The starting design was a nanobody modelled against thioredoxin from Spirosoma, with all three CDRs and part of its framework lying against the target. Every structure and outcome here is a computed prediction, and nothing was measured experimentally.

Target: MVTKLNYSKERKQEVLLPVLLCFMPVDAHQHLMVNNLMEQLQPKITGRIQVLKIEEIVHPGVAQSFSVNQLPCFVLVWQGIELWRQVGFPTGNLLELLEDCLAKTN

Starting nanobody: QVQLQESGGGLVQAGGSLRLSCAASGSIDSMFFAGWYRQAPGKQRELVAVIIGDFTSYADSVKGRFTISRDNAKNTVYLQMDSLRPEDTAVYYCNAIPRRNLGTPYWGQGTQVTVSS

Predicted complex (target, then binder):
């Protein structure tokens, strides 16, 4: 038997999900639209992808540090690297795009 | 409630190094989304570095010289500052956003870093 050795025990503390960074637009209408999109997505990704909404007024400078120049912008990060990004509203099935991206990173 | 305590600031000569620490008291996972900001006299507070989970990002002015990291066991985030320059002189603040309450950052009190030529 190969035990889930020290790695397994320490990894239970650090099993980090992929994070979808959602750089929120300032415009109130667009902000509502992005929130609605995330609300529809959330039940389908709970436990698999963590969503973080990033607002410039609350988190100044973070969007710029990610080279985000247009809002909204969606950035998927996992295992310390950026896997994917979408500038503007997604026009297709966002869940499928995220799942395809994570599968390729295996 | 989460309380943040910065430490490690001080006076250092140009070209030197300092390591700042930001320890969170209270809730576990308080440092999932954490950042370092700095404010020089007469300037606005600016982002220095951010860590989100295990992803890091930096302001252009510090890339290659500063490194943000997190020790989950200690609930502490660090800023390793190398090749310091006089323009790095500022009060350095950490903030953190608990994973559970993502809309309201907590801020530390600040620690002074002074780089002399």

Numbering runs sequentially along each chain rather than by an antibody scheme. In CDR1, Phe32 and Phe33 covered a patch around the target's Leu52, Ile54 and His59. In CDR2, Ile52, Phe55 and Ser57 gathered around target Phe66. Framework Tyr37 hydrogen-bonded to the backbone of target Pro60, framework Leu47 lay on target Gly61 and Val62, and CDR3 reached target Leu52, Val58 and His59. This was the first baseline, the design to beat. All replacements below were in the nanobody.

The first variant combined p.Phe32Ser, p.Ser57Gly and p.Ile97Gly. Phe32 had rested on target Gln50 and Leu52, Ser57 had hydrogen-bonded to target Ser65 and touched Phe66, and Ile97 had met target His59. The set was predicted to destabilize the complex severely. No reliable pose emerged, probably because side-chain bulk vanished from all three CDRs at once.

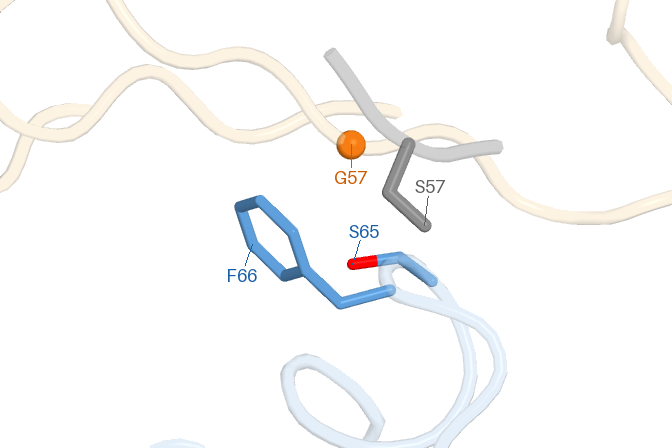
Replacement p.Ser57Gly beside target Ser65 and Phe66, with the old side chain gray, the new one orange and target residues blue. In every panel, a dashed line is a polar contact in that particular model; a bond that most other predictions lack is treated as absent in the text.

In CDR3, p.Pro98Leu, p.Arg100Ser and p.Pro105Ala were tried together. Of the original residues, only Pro105 had a steady contact, with target Val58. This variant came out behind in the prediction. Ala105 merely grazed target Val58 and His59, and Leu98 and Ser100 found no partner. Removing prolines may also have loosened the loop.

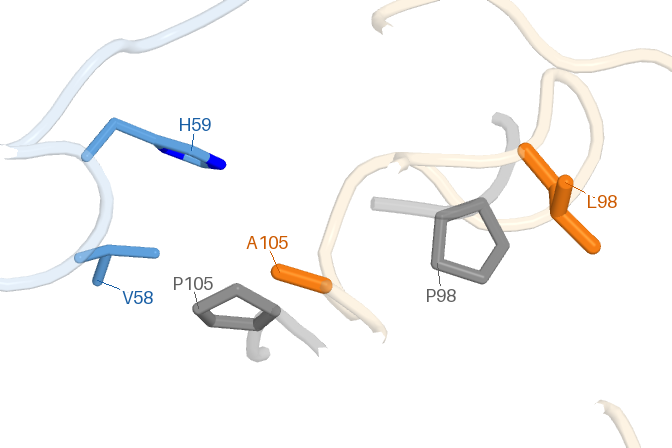
Replacements p.Pro105Ala and p.Pro98Leu with target Val58 and His59.

Next came p.Ser57Val, p.Tyr58His and p.Arg99His. Ser57 had bonded to target Ser65, Tyr58 had brushed that same residue, and Arg99 had brushed target Leu16 and Gln50. A weaker binder was expected. Val57 sat against target Ser65 and Phe66 without hydrogen bonds, and neither histidine held a contact, so the cost could not be assigned to one position.

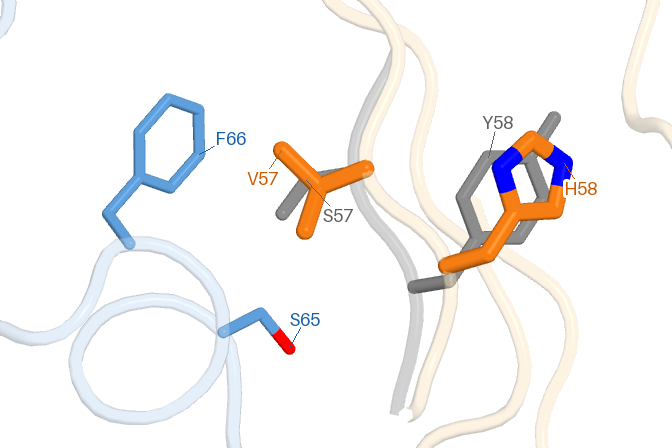
Replacements p.Ser57Val and p.Tyr58His with target Ser65 and Phe66.

Another variant carried p.Ile28Thr, p.Ser57His, p.Leu102Pro and p.Pro105Ala. Ile28 had no steady partner, while Ser57, Leu102 and Pro105 had engaged target Ser65, Leu52 and Val58, respectively. Predicted binding diminished sharply. His57 preserved the hydrogen bonds, but Pro102 and Ala105 scarcely reached the target, and the nanobody's Phe33 left target His59. A reshaped CDR3 was a plausible cause.

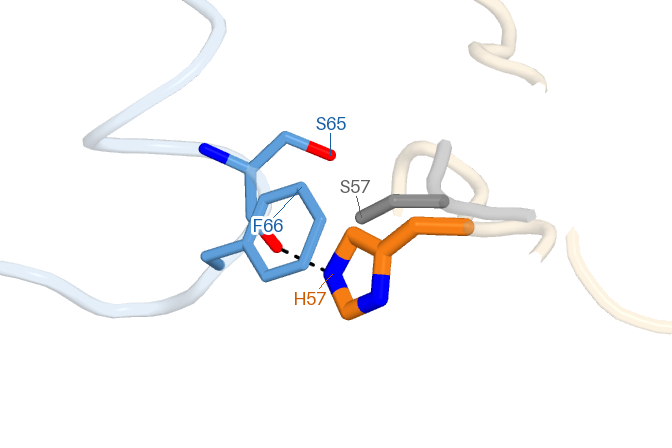
Replacement p.Ser57His with target Ser65 and Phe66.

The set p.Phe33Leu, p.Gly103Ile and p.Pro105Tyr altered a ring lying on target Ile54 and His59, a glycine skimming target Val58, and the proline resting on that valine. It fell far behind in the prediction. Leu33 touched target Leu52 and His59 but not Ile54, Ile103 touched nothing steadily, and Tyr105 stayed on target Val58. Leucine may have filled the ring's space poorly, though the loop replacements could also have contributed.

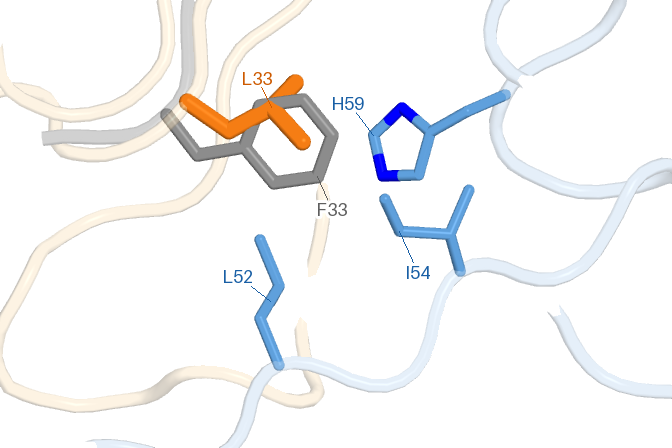
Replacement p.Phe33Leu with target Leu52, Ile54 and His59.

Then p.Met31Phe, p.Phe32Leu, p.Ser57Lys and p.Arg100Ser were combined. Met31 and Arg100 had lacked steady contacts, Phe32 had covered target Gln50 and Leu52, and Ser57 had bonded to target Ser65. Predicted binding was essentially unchanged, and the baseline stayed. Leu32 kept the ring's partners and added target Val19, while Lys57 lay along target Ser65 and Phe66. The serine's hydrogen bonds therefore seemed dispensable, at least in this combination.

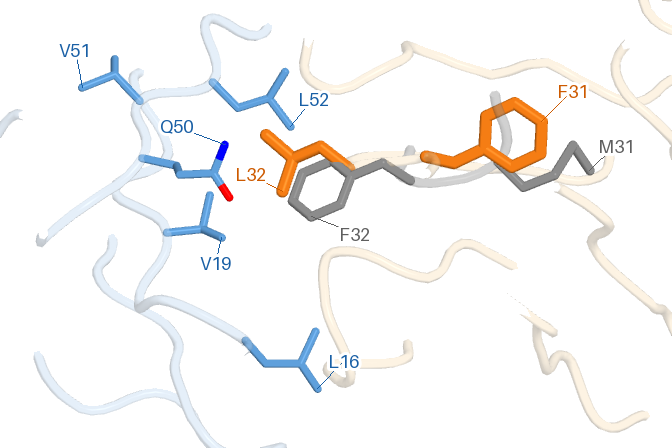
Replacements p.Phe32Leu and p.Met31Phe with target Leu16, Val19, Gln50, Val51 and Leu52.

The following variant held p.Val50Glu, p.Ile52Glu, p.Ser57Ala and p.Leu102Phe. On the target, Val50 had contacted Val62, Ile52 had contacted Leu21 and Phe66, Ser57 had engaged Ser65 and Phe66, and Leu102 had met Leu52. The complex was predicted to be greatly destabilized, and no trustworthy pose was found. Burying carboxylates against hydrocarbon strips away their water without compensation, which made the glutamates likely culprits.

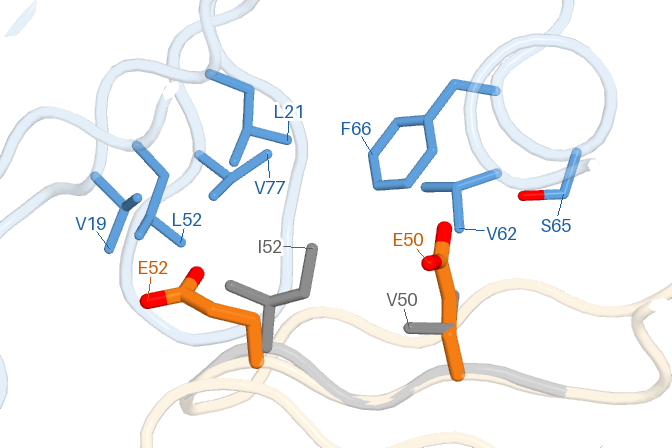
Replacements p.Ile52Glu and p.Val50Glu laid onto the baseline pose, near target Leu21, Val62 and Phe66.

With p.Ile52Met, p.Ser57Ala and p.Arg99Tyr, the residues exchanged were the isoleucine on target Leu21 and Phe66, the serine on target Ser65, and the arginine grazing target Leu16 and Gln50. This was expected to be a much weaker binder, with no dependable placement. Methionine is nonpolar too, so isoleucine's branched shape may have mattered, but the other replacements could equally have been responsible.

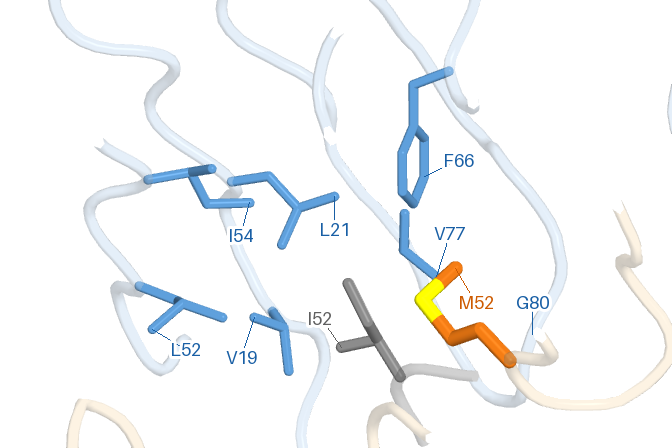
Replacement p.Ile52Met with target Val19, Leu21, Phe66 and Val77.

CDR1 and CDR3 changed together in p.Phe32Gly, p.Phe33Leu, p.Leu102Ala and p.Gly103Asn. The phenylalanines had covered target Gln50, Leu52, Ile54 and His59, Leu102 had shared target Leu52, and Gly103 had skimmed target Val58. The replacements were predicted to diminish binding. Gly32 hardly reached target Leu52, Leu33 kept only target His59, Ala102 lost contact, and Asn103 still just skimmed the valine. Thinner hydrophobic cover was the likely reason.

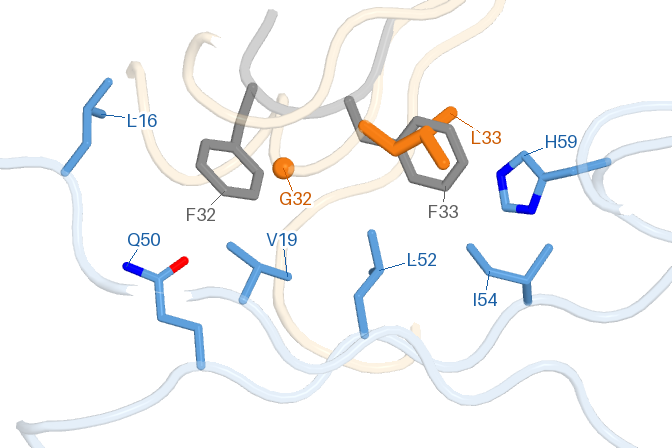
Replacements p.Phe33Leu and p.Phe32Gly with target Gln50, Leu52, Ile54 and His59.

Next were p.Ile52Gln, p.Gly53Arg, p.Ile97Val and p.Pro105Val. Ile52 had pressed on target Leu21 and Phe66, Gly53 had brushed target Leu16, and Ile97 and Pro105 had met target His59 and Val58, respectively. The prediction put this variant behind. Arg53 bonded to the backbone of target Val15, and Val105 touched target Val58 and His59, but Gln52 and Val97 made only glancing contacts. Framework Tyr37 also lost its hydrogen bond. The new polar link apparently could not pay for these losses.

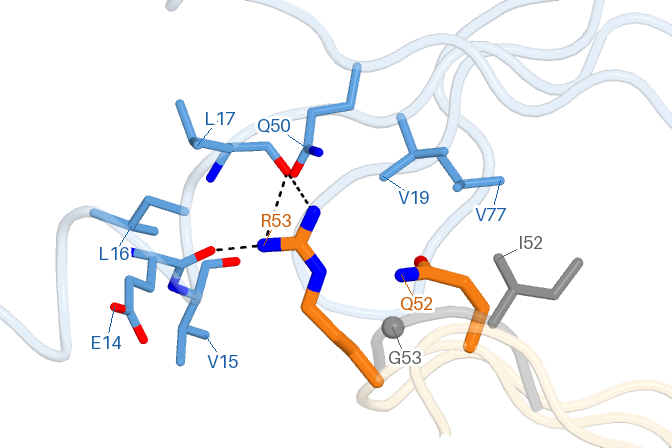
Replacements p.Ile52Gln and p.Gly53Arg with target Val15, Leu16, Val19 and Val77.

A further variant joined p.Ile28Asp, p.Phe32Leu and p.Phe55Met. Ile28 had held no steady contact, Phe32 had lain on target Gln50 and Leu52, and Phe55 had nestled among target Phe66, Val77, Gly80, Ile81 and Glu82. These replacements were predicted to stabilize the complex, and the variant became the baseline. Asp28 made a backbone hydrogen bond to target Arg11, Leu32 bridged target Val19 and Leu52, and Met55 kept the ring's partners except Glu82. The nanobody's Phe33 now spanned target Leu52, His59 and Val62. Slimmer nonpolar side chains may have improved the seating, although no replacement was tested alone.

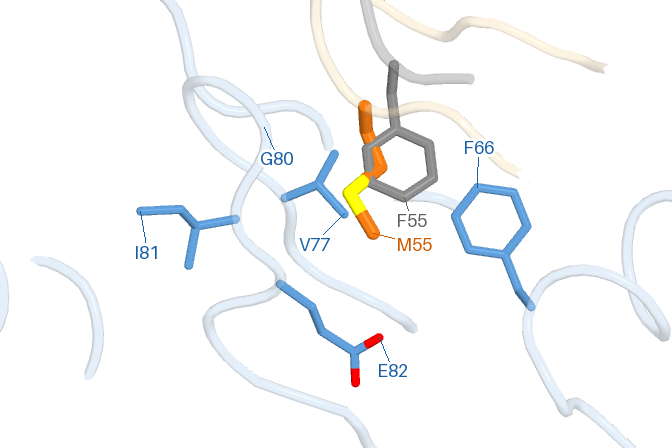
Replacement p.Phe55Met with target Phe66, Val77, Gly80, Ile81 and Glu82.

On this baseline came p.Asp29Asn, p.Ser30Ile, p.Leu32Pro and p.Phe33Trp. Asp29 had grazed target Arg11, Ser30 had hydrogen-bonded to target Glu14, and Leu32 and Phe33 had covered the patch around target Leu52. Binding was predicted to diminish drastically, leaving no credible pose. Isoleucine lacks serine's hydroxyl, proline constrains the backbone, and tryptophan needs more room, so any of them might have disrupted CDR1.

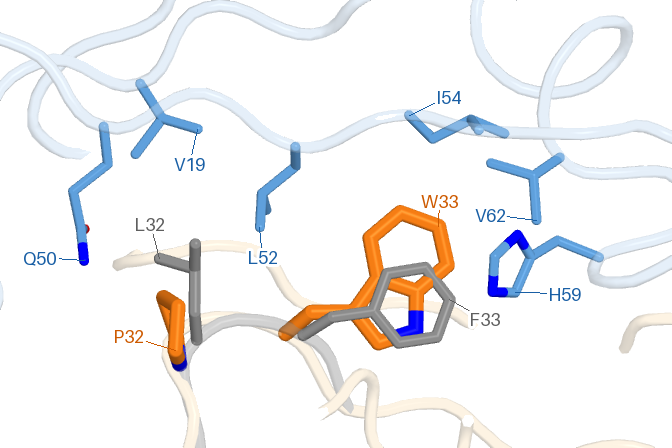
Replacements p.Phe33Trp and p.Leu32Pro with target Val19, Leu52, His59 and Val62.

Another set comprised p.Ser27Ile, p.Leu32Phe, p.Phe33Asp and p.Arg99Asn. Ser27 had no steady partner, Leu32 and Phe33 had shared target Leu52, and Arg99 by now hydrogen-bonded to target Gln50 and the Glu14 backbone. It came out far behind in the prediction and could not be placed reliably. Since Phe32 had been accommodated at the start, likelier causes were Asp33's charge on a largely nonpolar patch and asparagine's shorter reach.

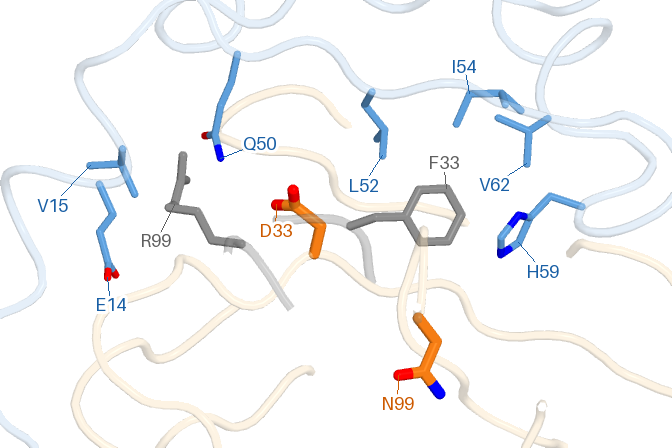
Replacements p.Arg99Asn and p.Phe33Asp laid onto the baseline pose, near target Glu14, Gln50, Leu52 and His59.

Then came p.Asp29Trp, p.Asn95Leu, p.Ile97Leu and p.Leu102Met. Asp29 had brushed target Arg11, Asn95 had hydrogen-bonded to target His59, Ile97 had leaned on that histidine, and Leu102 had skimmed target Gln50, Val51 and Leu52. A far weaker binder was expected. The pose shifted, only Leu97 among the new residues even grazed the target, and Arg99 lost its bond to target Gln50. Weakened anchoring around the histidine may have let the nanobody slide.

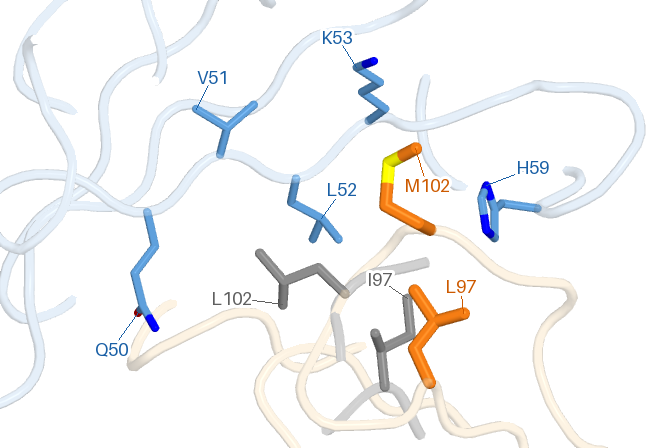
Replacements p.Ile97Leu and p.Leu102Met with target Gln50, Val51, Leu52 and His59.

The replacements p.Ser27Tyr, p.Asp28Lys, p.Leu32Met and p.Leu102Ile were made together. Ser27 had no steady contact, Asp28 had bonded to target Arg11, Leu32 had bridged target Val19 and Leu52, and Leu102 had lightly touched the Leu52 strand. They were predicted to destabilize the complex heavily. Met32 retained only target Val19, and the other new residues held no contact. Lys28 may have been repelled by target Arg11, while target Leu52 lost some cover.

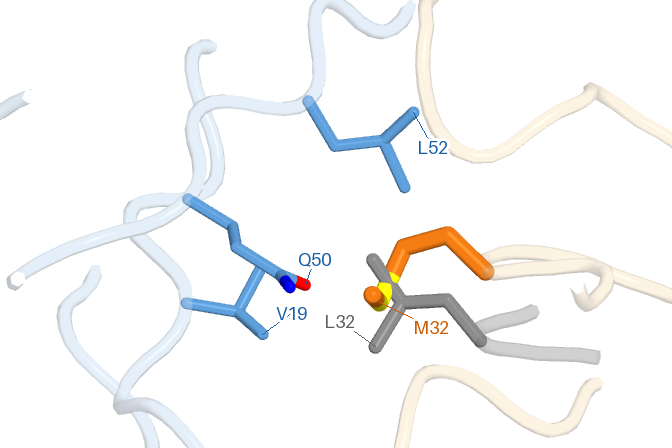
Replacement p.Leu32Met with target Val19, Gln50 and Leu52.

The next variant combined p.Asp29Ser, p.Gly53Ser, p.Ser57Lys and p.Gly103Asp. Asp29 had grazed target Arg11, neither glycine had a steady partner, and Ser57 had bonded to target Ser65 while touching Phe66. The set was predicted to boost binding and became the baseline. Ser53 settled on target Val19 and formed a backbone-to-backbone hydrogen bond with target Gly80. Lys57 lay against target Ser65 and Phe66, and Met55 gained target Glu82, while Ser29 and Asp103 held no steady contact. A better-seated CDR2 was a reasonable explanation, though the credit could not be divided.

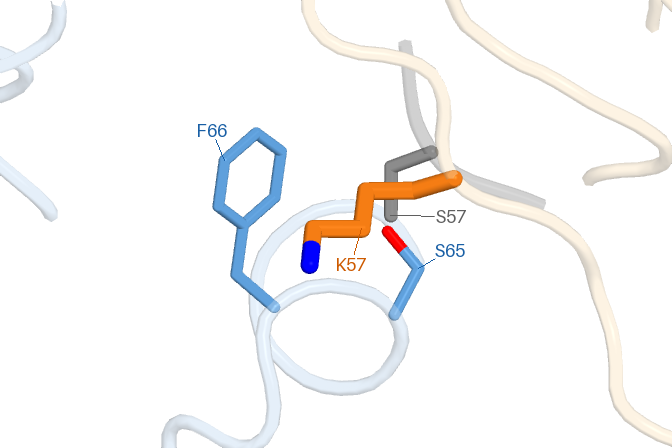
Replacement p.Ser57Lys with target Ser65 and Phe66.

That variant was the best overall, far ahead of the start in the prediction and with a confidently modelled interface. It carried p.Ile28Asp, p.Asp29Ser, p.Phe32Leu, p.Gly53Ser, p.Phe55Met, p.Ser57Lys and p.Gly103Asp.

Final nanobody: QVQLQESGGGLVQAGGSLRLSCAASGSDSSMLFAGWYRQAPGKQRELVAVIISDMTKYADSVKGRFTISRDNAKNTVYLQMDSLRPEDTAVYYCNAIPRRNLDTPYWGQGTQVTVSS

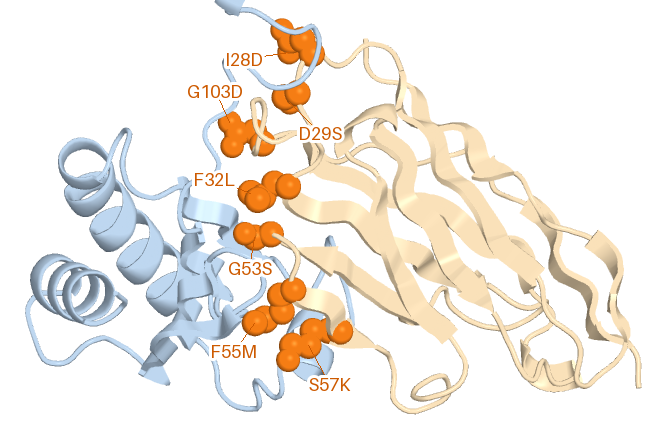
The whole final complex, with the target pale blue, the nanobody pale orange and side chains that differ from the start as orange spheres.

For this target, the predictions favored well-fitted nonpolar side chains edged by hydrogen bonds. In the nanobody, that meant Leu32 over target Val19 and Leu52, Phe33 across target Leu52, His59 and Val62, Ile52 against target Leu21 and Phe66, and flexible Met55 between target Phe66 and the Val77 to Glu82 stretch. Small Ser53 fitted beside target Gly80, and long Lys57 could lie on target Ser65 and Phe66 without hydrogen bonding. The polar anchors worth keeping were Tyr37 to the backbone of target Pro60, Asn95 to target His59, and Arg99 to target Gln50.

The predictions disfavored charges on the hydrophobic patches, tiny residues or proline at nanobody position 32, and remodelling of CDR3. Every variant that replaced the nanobody's Phe33, Ile52, Ile97, Arg99, Leu102 or Pro105 fell behind, even with conservative substitutes. Because replacements always came in groups, those positions call for caution, but none was shown to be essential on its own.